Engineer: The target is a bacterial protein with a carboxymuconolactone decarboxylase-like domain. Its site spans several helices and the loops beside them, and our binder is an 85-residue minibinder.

Target sequence: MRCGPPTRQSEGLPAHSSGYSSPQKGAQQTMSIFKLVEEPAASPKVQETYEKIKARYGGVIPAVYKAFANDPEYLASLNDHIVRVMAPRRIDAKTKEVIAFVVAAMNGCDFCSHAHAAGLRRFGYDDEAIAEILGTTALWSEVTRFNIGARVSWPKDVE

Starting binder: DLSEEEALAALREFASDPEFFRILARYLRENGADQDDIAFVGMMGYYIEQDLAVSEDDNVAVLRNIYRRYPEVVVDAIEEFLRQQ

Here is the predicted structure of the unmutated complex.
Amino acid sequence: MRCGPPTRQSEGLPAHSSGYSSPQKGAQQTMSIFKLVEEPAASPKVQETYEKIKARYGGVIPAVYKAFANDPEYLASLNDHIVRVMAPRRIDAKTKEVIAFVVAAMNGCDFCSHAHAAGLRRFGYDDEAIAEILGTTALWSEVTRFNIGARVSWPKDVE
Amino acid sequence: DLSEEEALAALREFASDPEFFRILARYLRENGADQDDIAFVGMMGYYIEQDLAVSEDDNVAVLRNIYRRYPEVVVDAIEEFLRQQ
Repeated sequence: MRCGPPTRQSEGLPAHSSGYSSPQKGAQQTMSIFKLVEEPAASPKVQETYEKIKARYGGVIPAVYKAFANDPEYLASLNDHIVRVMAPRRIDAKTKEVIAFVVAAMNGCDFCSHAHAAGLRRFGYDDEAIAEILGTTALWSEVTRFNIGARVSWPKDVE
Repeated sequence: DLSEEEALAALREFASDPEFFRILARYLRENGADQDDIAFVGMMGYYIEQDLAVSEDDNVAVLRNIYRRYPEVVVDAIEEFLRQQ
């Protein structure tokens, strides 16, 4: 692999372009596109939903809700939907956490991946278990990409 | 002064009682615990109250994780819950 010039900079992201691994021009910084709505700034409709959220979450409001709160009606309907979908009914809470982690990892959501990995650890999954989940996810992502390219269809590719 | 073994035994005994989870979430919040830990404990209590938690072992695993991270807070919550009995 081609090594860059001498590294006078210890870390950070200096915009030194080197060969084929040129840095993206004006590399996009990840930042929130709008404000997280904190309780003192919440409209009456948002405050109503926040009280339900606090009652469920031990008096705290998870940050994901604060981004949705910029649309009060969306926040309210999302809160109801999350409660219904995540309630452990036929599928227990631990399994739903695995599903959420897999979705977050495959979509590349850094926030959700960290949040759901922490949830898996709270259920007692260790690093070996989380790696096994990721390995299973990676295998079937590979197989599905091959099948898409090969145009394999259900039930079978004959006649 | 509860030993680790005694604390873990209490957590298993209380793992199906939503009031214990509510007390624990409050103690975690009052002691400045990570907001995600507070929310997770609160959510588990909510599911237990709705009779939706399907596994005592999973509840115990969560409580054990919280005990490892906040052992003194959990002991205080155990003692408070016992006072309320």

How do they meet?

Analyst: The structures and binding effects here may be plausible, but all are computed rather than measured. Binder helix 3 runs past target R56 to V60, R122 and F123, and A87 and P88. The loop after it also rests on target P88, while helix 4 reaches target K94 and R121 to F123. We compare each variant with the template, meaning the best design so far.

Engineer: What does Q35K+D36N do in helix 3?

Analyst: It scores below the template. Both positions only graze the target before and after, near its V60 and R122, and binder V62 loses a backbone hydrogen bond to that arginine. A more positive binder may suit this spot less well.

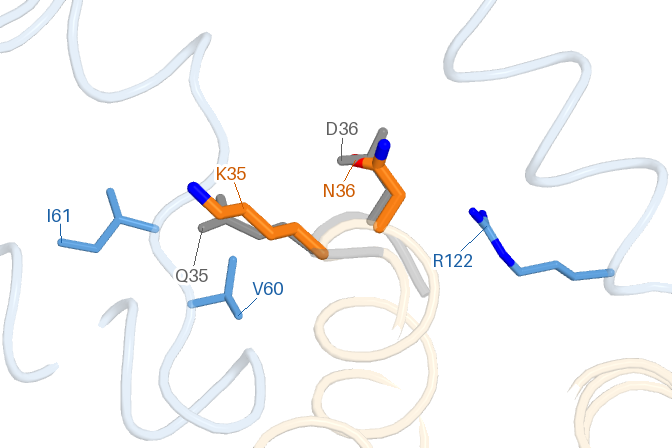
Q35K+D36N near target V60, I61 and R122, with old side chains gray, new ones orange and target residues blue. Here and below, any dashes link polar atoms that lie close in one sampled model; the description keeps to bonds found in a majority of the models.

Engineer: And L52F, in the loop after helix 3?

Analyst: Predicted affinity increases, so L52F enters the template. Like leucine, phenylalanine lies against target A87 and P88, and binder A53 now reaches target R89. Aromatic rings often stack well on proline, which may seat this loop better.

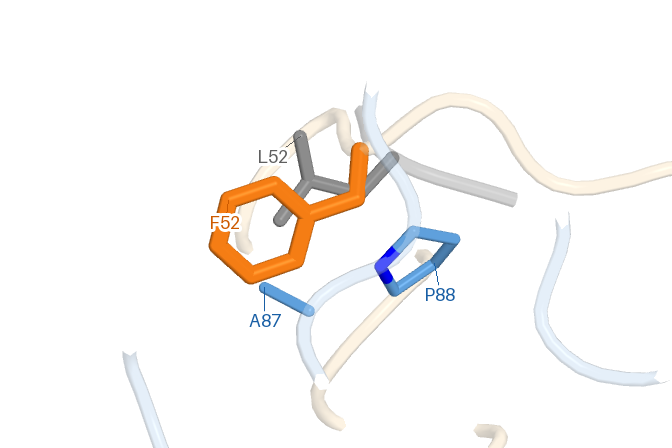
L52F beside target A87 and P88, with the old binder overlaid on the new pose.

Engineer: What about N31Q, in the loop before helix 3?

Analyst: It scores about level, and the template keeps N31. Neither amide makes a lasting contact with the target.

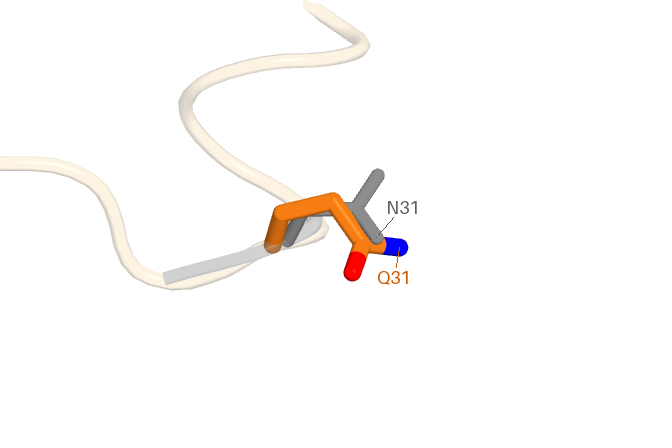
N31Q, with no target residue near enough to draw.

Engineer: How does M43W+R69W fare, in helices 3 and 4?

Analyst: It gives a large predicted loss. W43 keeps the backbone hydrogen bond to target R56, and W69 replaces a like-charge pairing with packing on target R122 and R2. But the binder shifts, losing contacts with target F123, M86 and R89. The added bulk may unseat it, though neither edit is isolated.

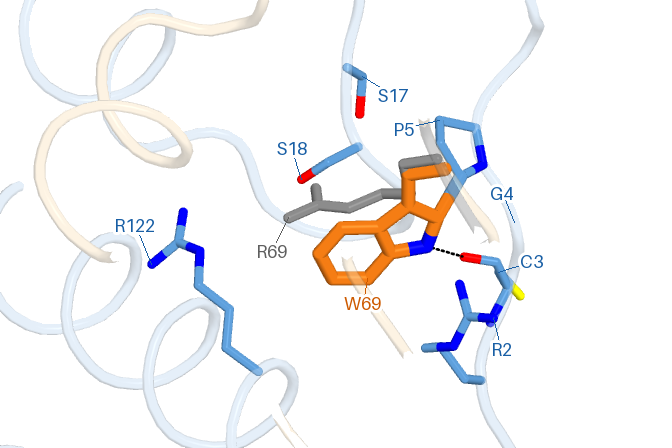
R69W among target residues including R2, S17 and R122.

Engineer: And D37G+R69L, in the same helices?

Analyst: Predicted affinity decreases sharply. Binder D37 loses its salt bridge to target R122, and L69 makes no stable contact. Binder D34 picks up a bridge to that arginine, apparently without making up the difference. Glycine may also loosen helix 3.

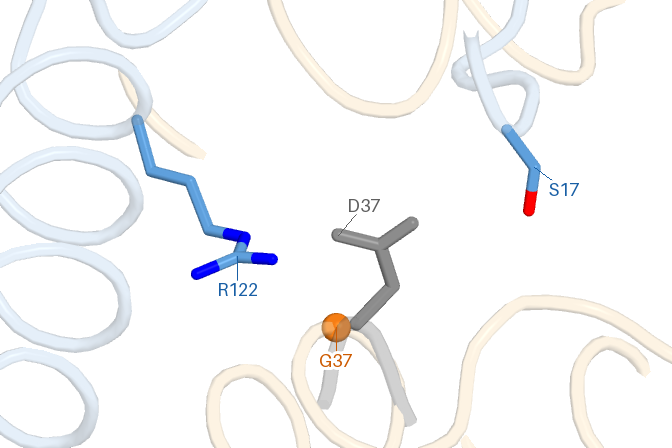
D37G near target S17 and R122.

Engineer: What happens with F52V+D58H, in the loop and helix 4?

Analyst: That variant scores far below the template. Valine holds target P88 but not A87, and histidine gives up the salt bridge to target K94 and the contact with F123. The binder moves and its A53 loses its hold. Either edit could be responsible.

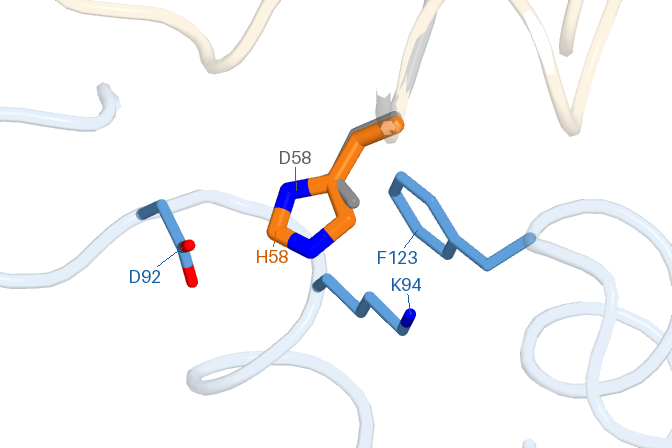
D58H with target D92, K94 and F123.

Engineer: What about M43Q+V62H, in helices 3 and 4?

Analyst: Predicted affinity decreases. Glutamine keeps the backbone bond to target R56 but lacks methionine's packing against target Y57, whose ring may prefer a nonpolar partner. H62 still meets target R122 and F123, yet the pose changes and binder A53 lets go of target P88 and R89.

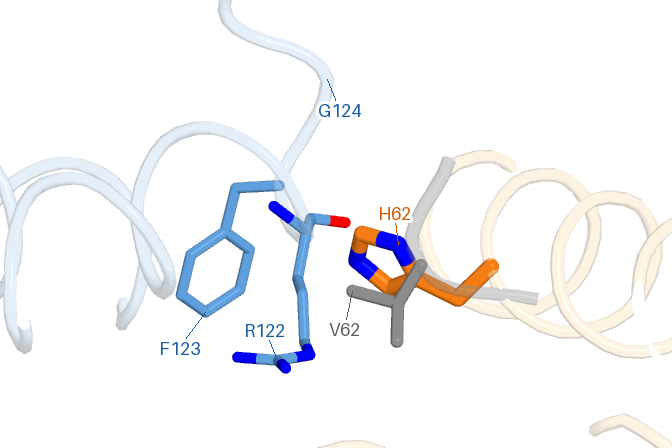
V62H beside target R122, F123 and G124.

Engineer: And I38M alone, in helix 3?

Analyst: The predicted loss is large. Isoleucine rests on target G58 and V60, whereas with methionine the binder cannot be placed reliably. Perhaps a longer side chain has no room against that loop, but there are no new contacts to confirm this.

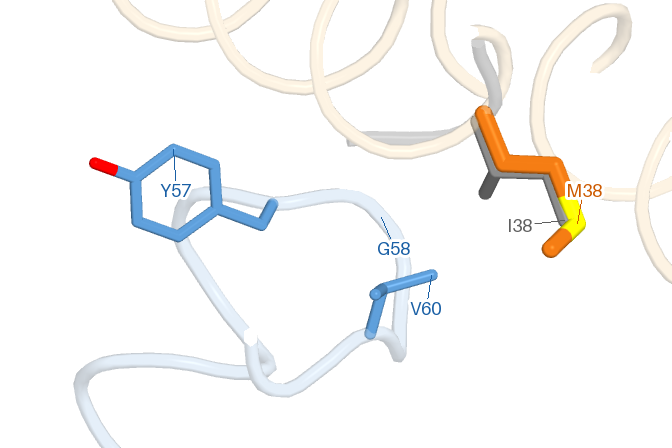
I38M near target Y57, G58 and V60.

Engineer: How does A39H+Y46N+Y47H do, all in helix 3?

Analyst: It scores far below the template, again without a trustworthy pose. In the template, A39 touches target Y57, Y46 lies along target R56, and Y47 covers target A87 and P88 while hydrogen bonding to M86. More polar replacements may spoil that packing, but their shares cannot be separated.

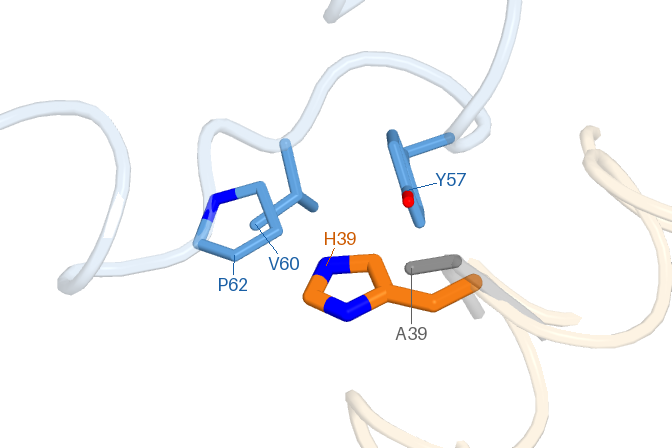
A39H with target Y57, V60 and P62.

Engineer: What does D36F do, early in that helix?

Analyst: It brings a predicted loss. Aspartate only brushes target S21 and R122, while phenylalanine reaches target F111. Meanwhile binder M44 parts from target F123. That, or removing a negative charge near the arginine, may outweigh the new contact.

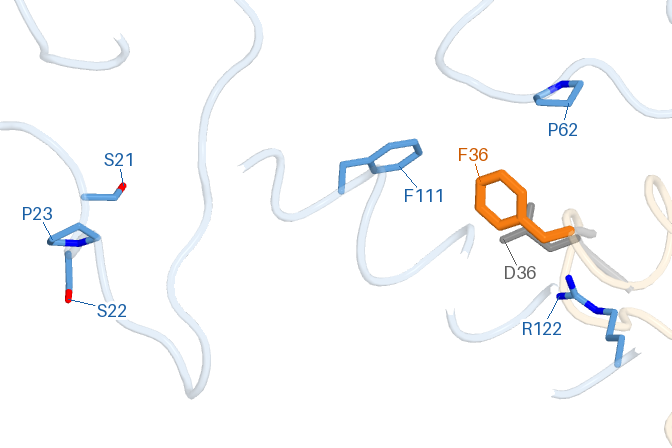
D36F among target residues including S21, F111 and R122.

Engineer: And F40M+Y70G, in helix 3 and the loop after helix 4?

Analyst: Predicted affinity decreases steeply. Methionine retains target R122 and F123 but misses G119, the binder shifts, and its M44 and A61 both leave target F123. The ring at position 40 may organize this patch. Position 70 has no steady contact either way, though glycine there could disturb the fold.

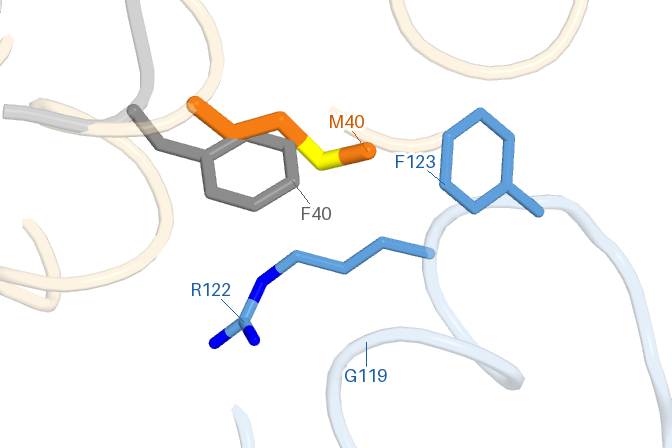
F40M against target G119, R122 and F123.

Engineer: What about D37G+F40W?

Analyst: It scores below the template. Tryptophan keeps phenylalanine's contacts and adds target E97. The D37 salt bridge to target R122 goes, with binder D34 and D36 bridging instead. These additions might explain why the predicted loss is milder than for D37G+R69L.

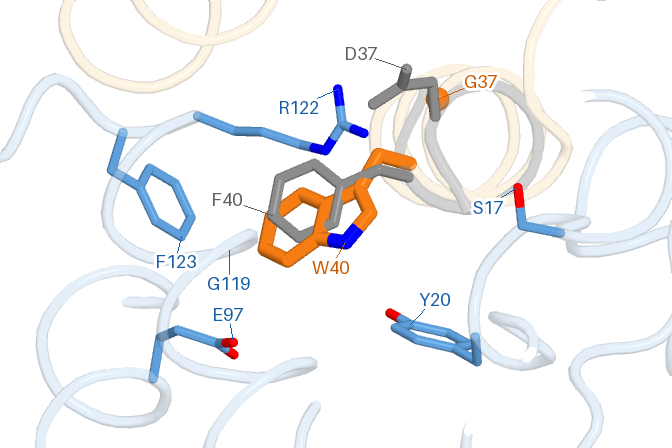
D37G+F40W with target residues including E97, G119, R122 and F123.

Engineer: How do the loop edits D34N+F52L+A53Y turn out?

Analyst: They give a large predicted loss. Leucine touches target P88 but not A87, and tyrosine forfeits alanine's backbone bond to target P88 and its contact with R89. Position 34 stays peripheral. Undoing L52F probably contributes, and tyrosine may be too bulky for this turn.

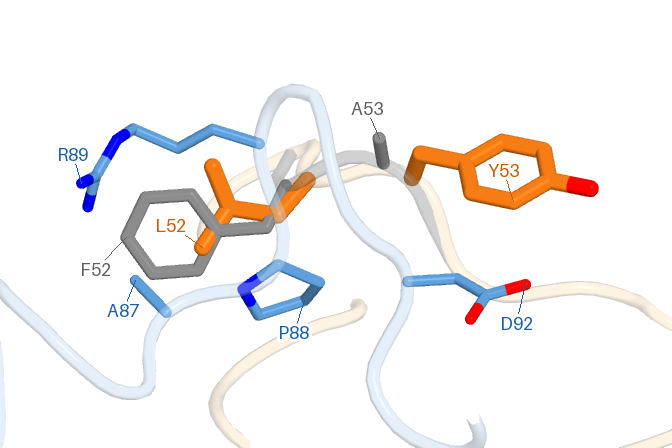
F52L+A53Y beside target A87, P88, R89 and D92.

Engineer: And D51G, in the loop after helix 3?

Analyst: Predicted affinity is essentially unchanged, so D51 stays. Neither residue engages the target steadily. Binder F52 gains target R89 while binder M44 loses target F123, so losing that contact need not be costly.

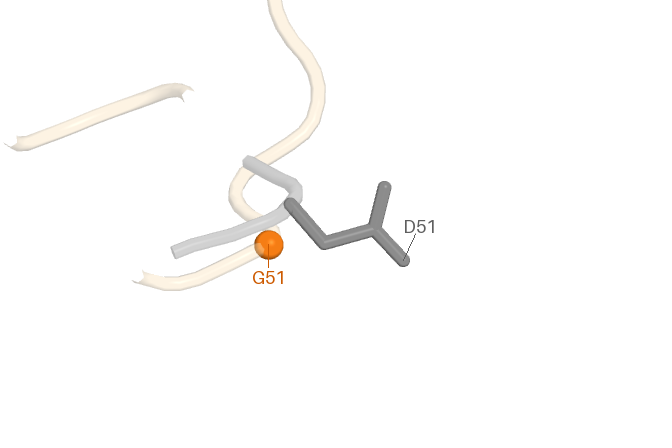
D51G, with no target residue within drawing range.

Engineer: What comes of I38A+Y46W, in helix 3?

Analyst: A predicted gain, and both edits join the template. Tryptophan keeps target R56 and extends to V83. Alanine largely withdraws from target G58 and V60, while binder R29 and A39 close in on that valine. The wider ring, the extra room or both may help, despite lost hydrogen bonds to target M86 and R122.

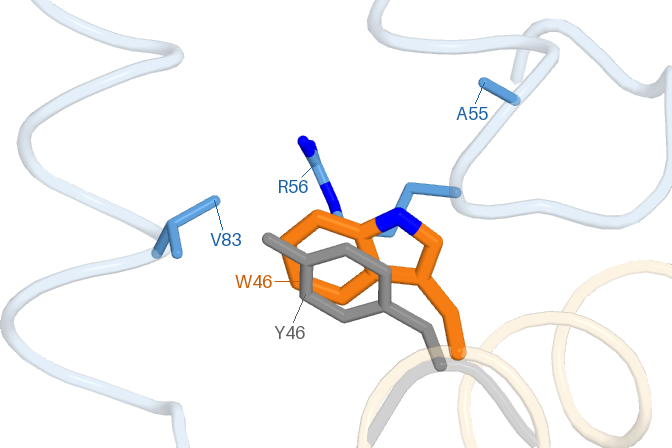
Y46W with target A55, R56 and V83.

Engineer: And A53P+N65Q+R68V, in the loop and helix 4?

Analyst: This scores above the template and replaces it. Proline, lacking a backbone NH, trades the hydrogen bond to target P88 for packing and keeps R89. Glutamine drops the bond to target R121 but lies against R122 and G124. Position 68 has no lasting contact either way. Proline may stiffen the loop usefully, though no edit can be credited alone.

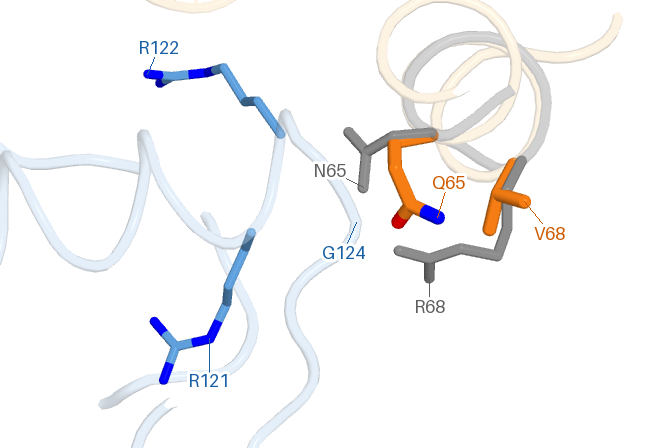
N65Q+R68V near target R121, R122 and G124.

Engineer: What does D36I+A38V do, in helix 3?

Analyst: Predicted affinity decreases. Both positions go from glancing contact to packing, I36 on target A118 and V38 on target G58 and V60. However, binder R29 and A39 lose target V60. Valine may crowd them out, and the missing aspartate may matter too.

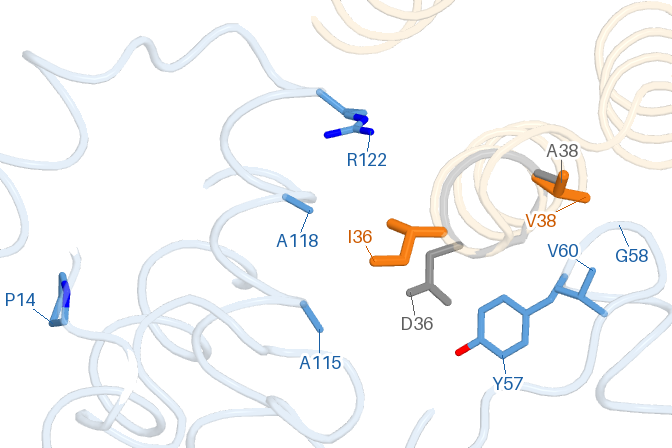
D36I+A38V among target residues including G58, V60, A118 and R122.

Engineer: Which design is best overall?

Analyst: The one carrying I38A+Y46W+L52F+A53P+N65Q+R68V. It scores far above the start, with a confidently predicted interface.

Final binder: DLSEEEALAALREFASDPEFFRILARYLRENGADQDDAAFVGMMGWYIEQDFPVSEDDNVAVLRQIYVRYPEVVVDAIEEFLRQQ

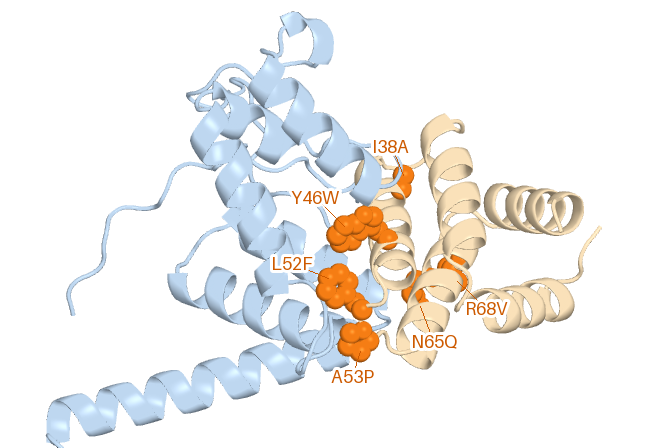
The whole final complex, with the target pale blue, the binder pale orange and side chains that differ from the start as orange spheres.

Engineer: So what does this target want from a binder?

Analyst: The predictions favor a nonpolar, aromatic-rich face: binder F40 on target R122 and F123, M43 on target Y57, W46 on target R56 and V83, and Y47 and F52 on target A87 and P88. Of these, only F52 is supported by a lone edit. They also favor compact residues against the target's loops, such as binder A38, A39 and P53, and acidic partners for its positive charges: D37 for target R122 and D58 for target K94.

They argue against methionine at binder position 38 and against replacing D36, which scores below the template every time. With less certainty, since the edits come in groups, they disfavor glycine at 37, tyrosine at 53, paired tryptophans at 43 and 69, and polar replacements along helix 3's packing face. An added contact is worth judging by what it displaces, since several variants that make one still give a predicted loss.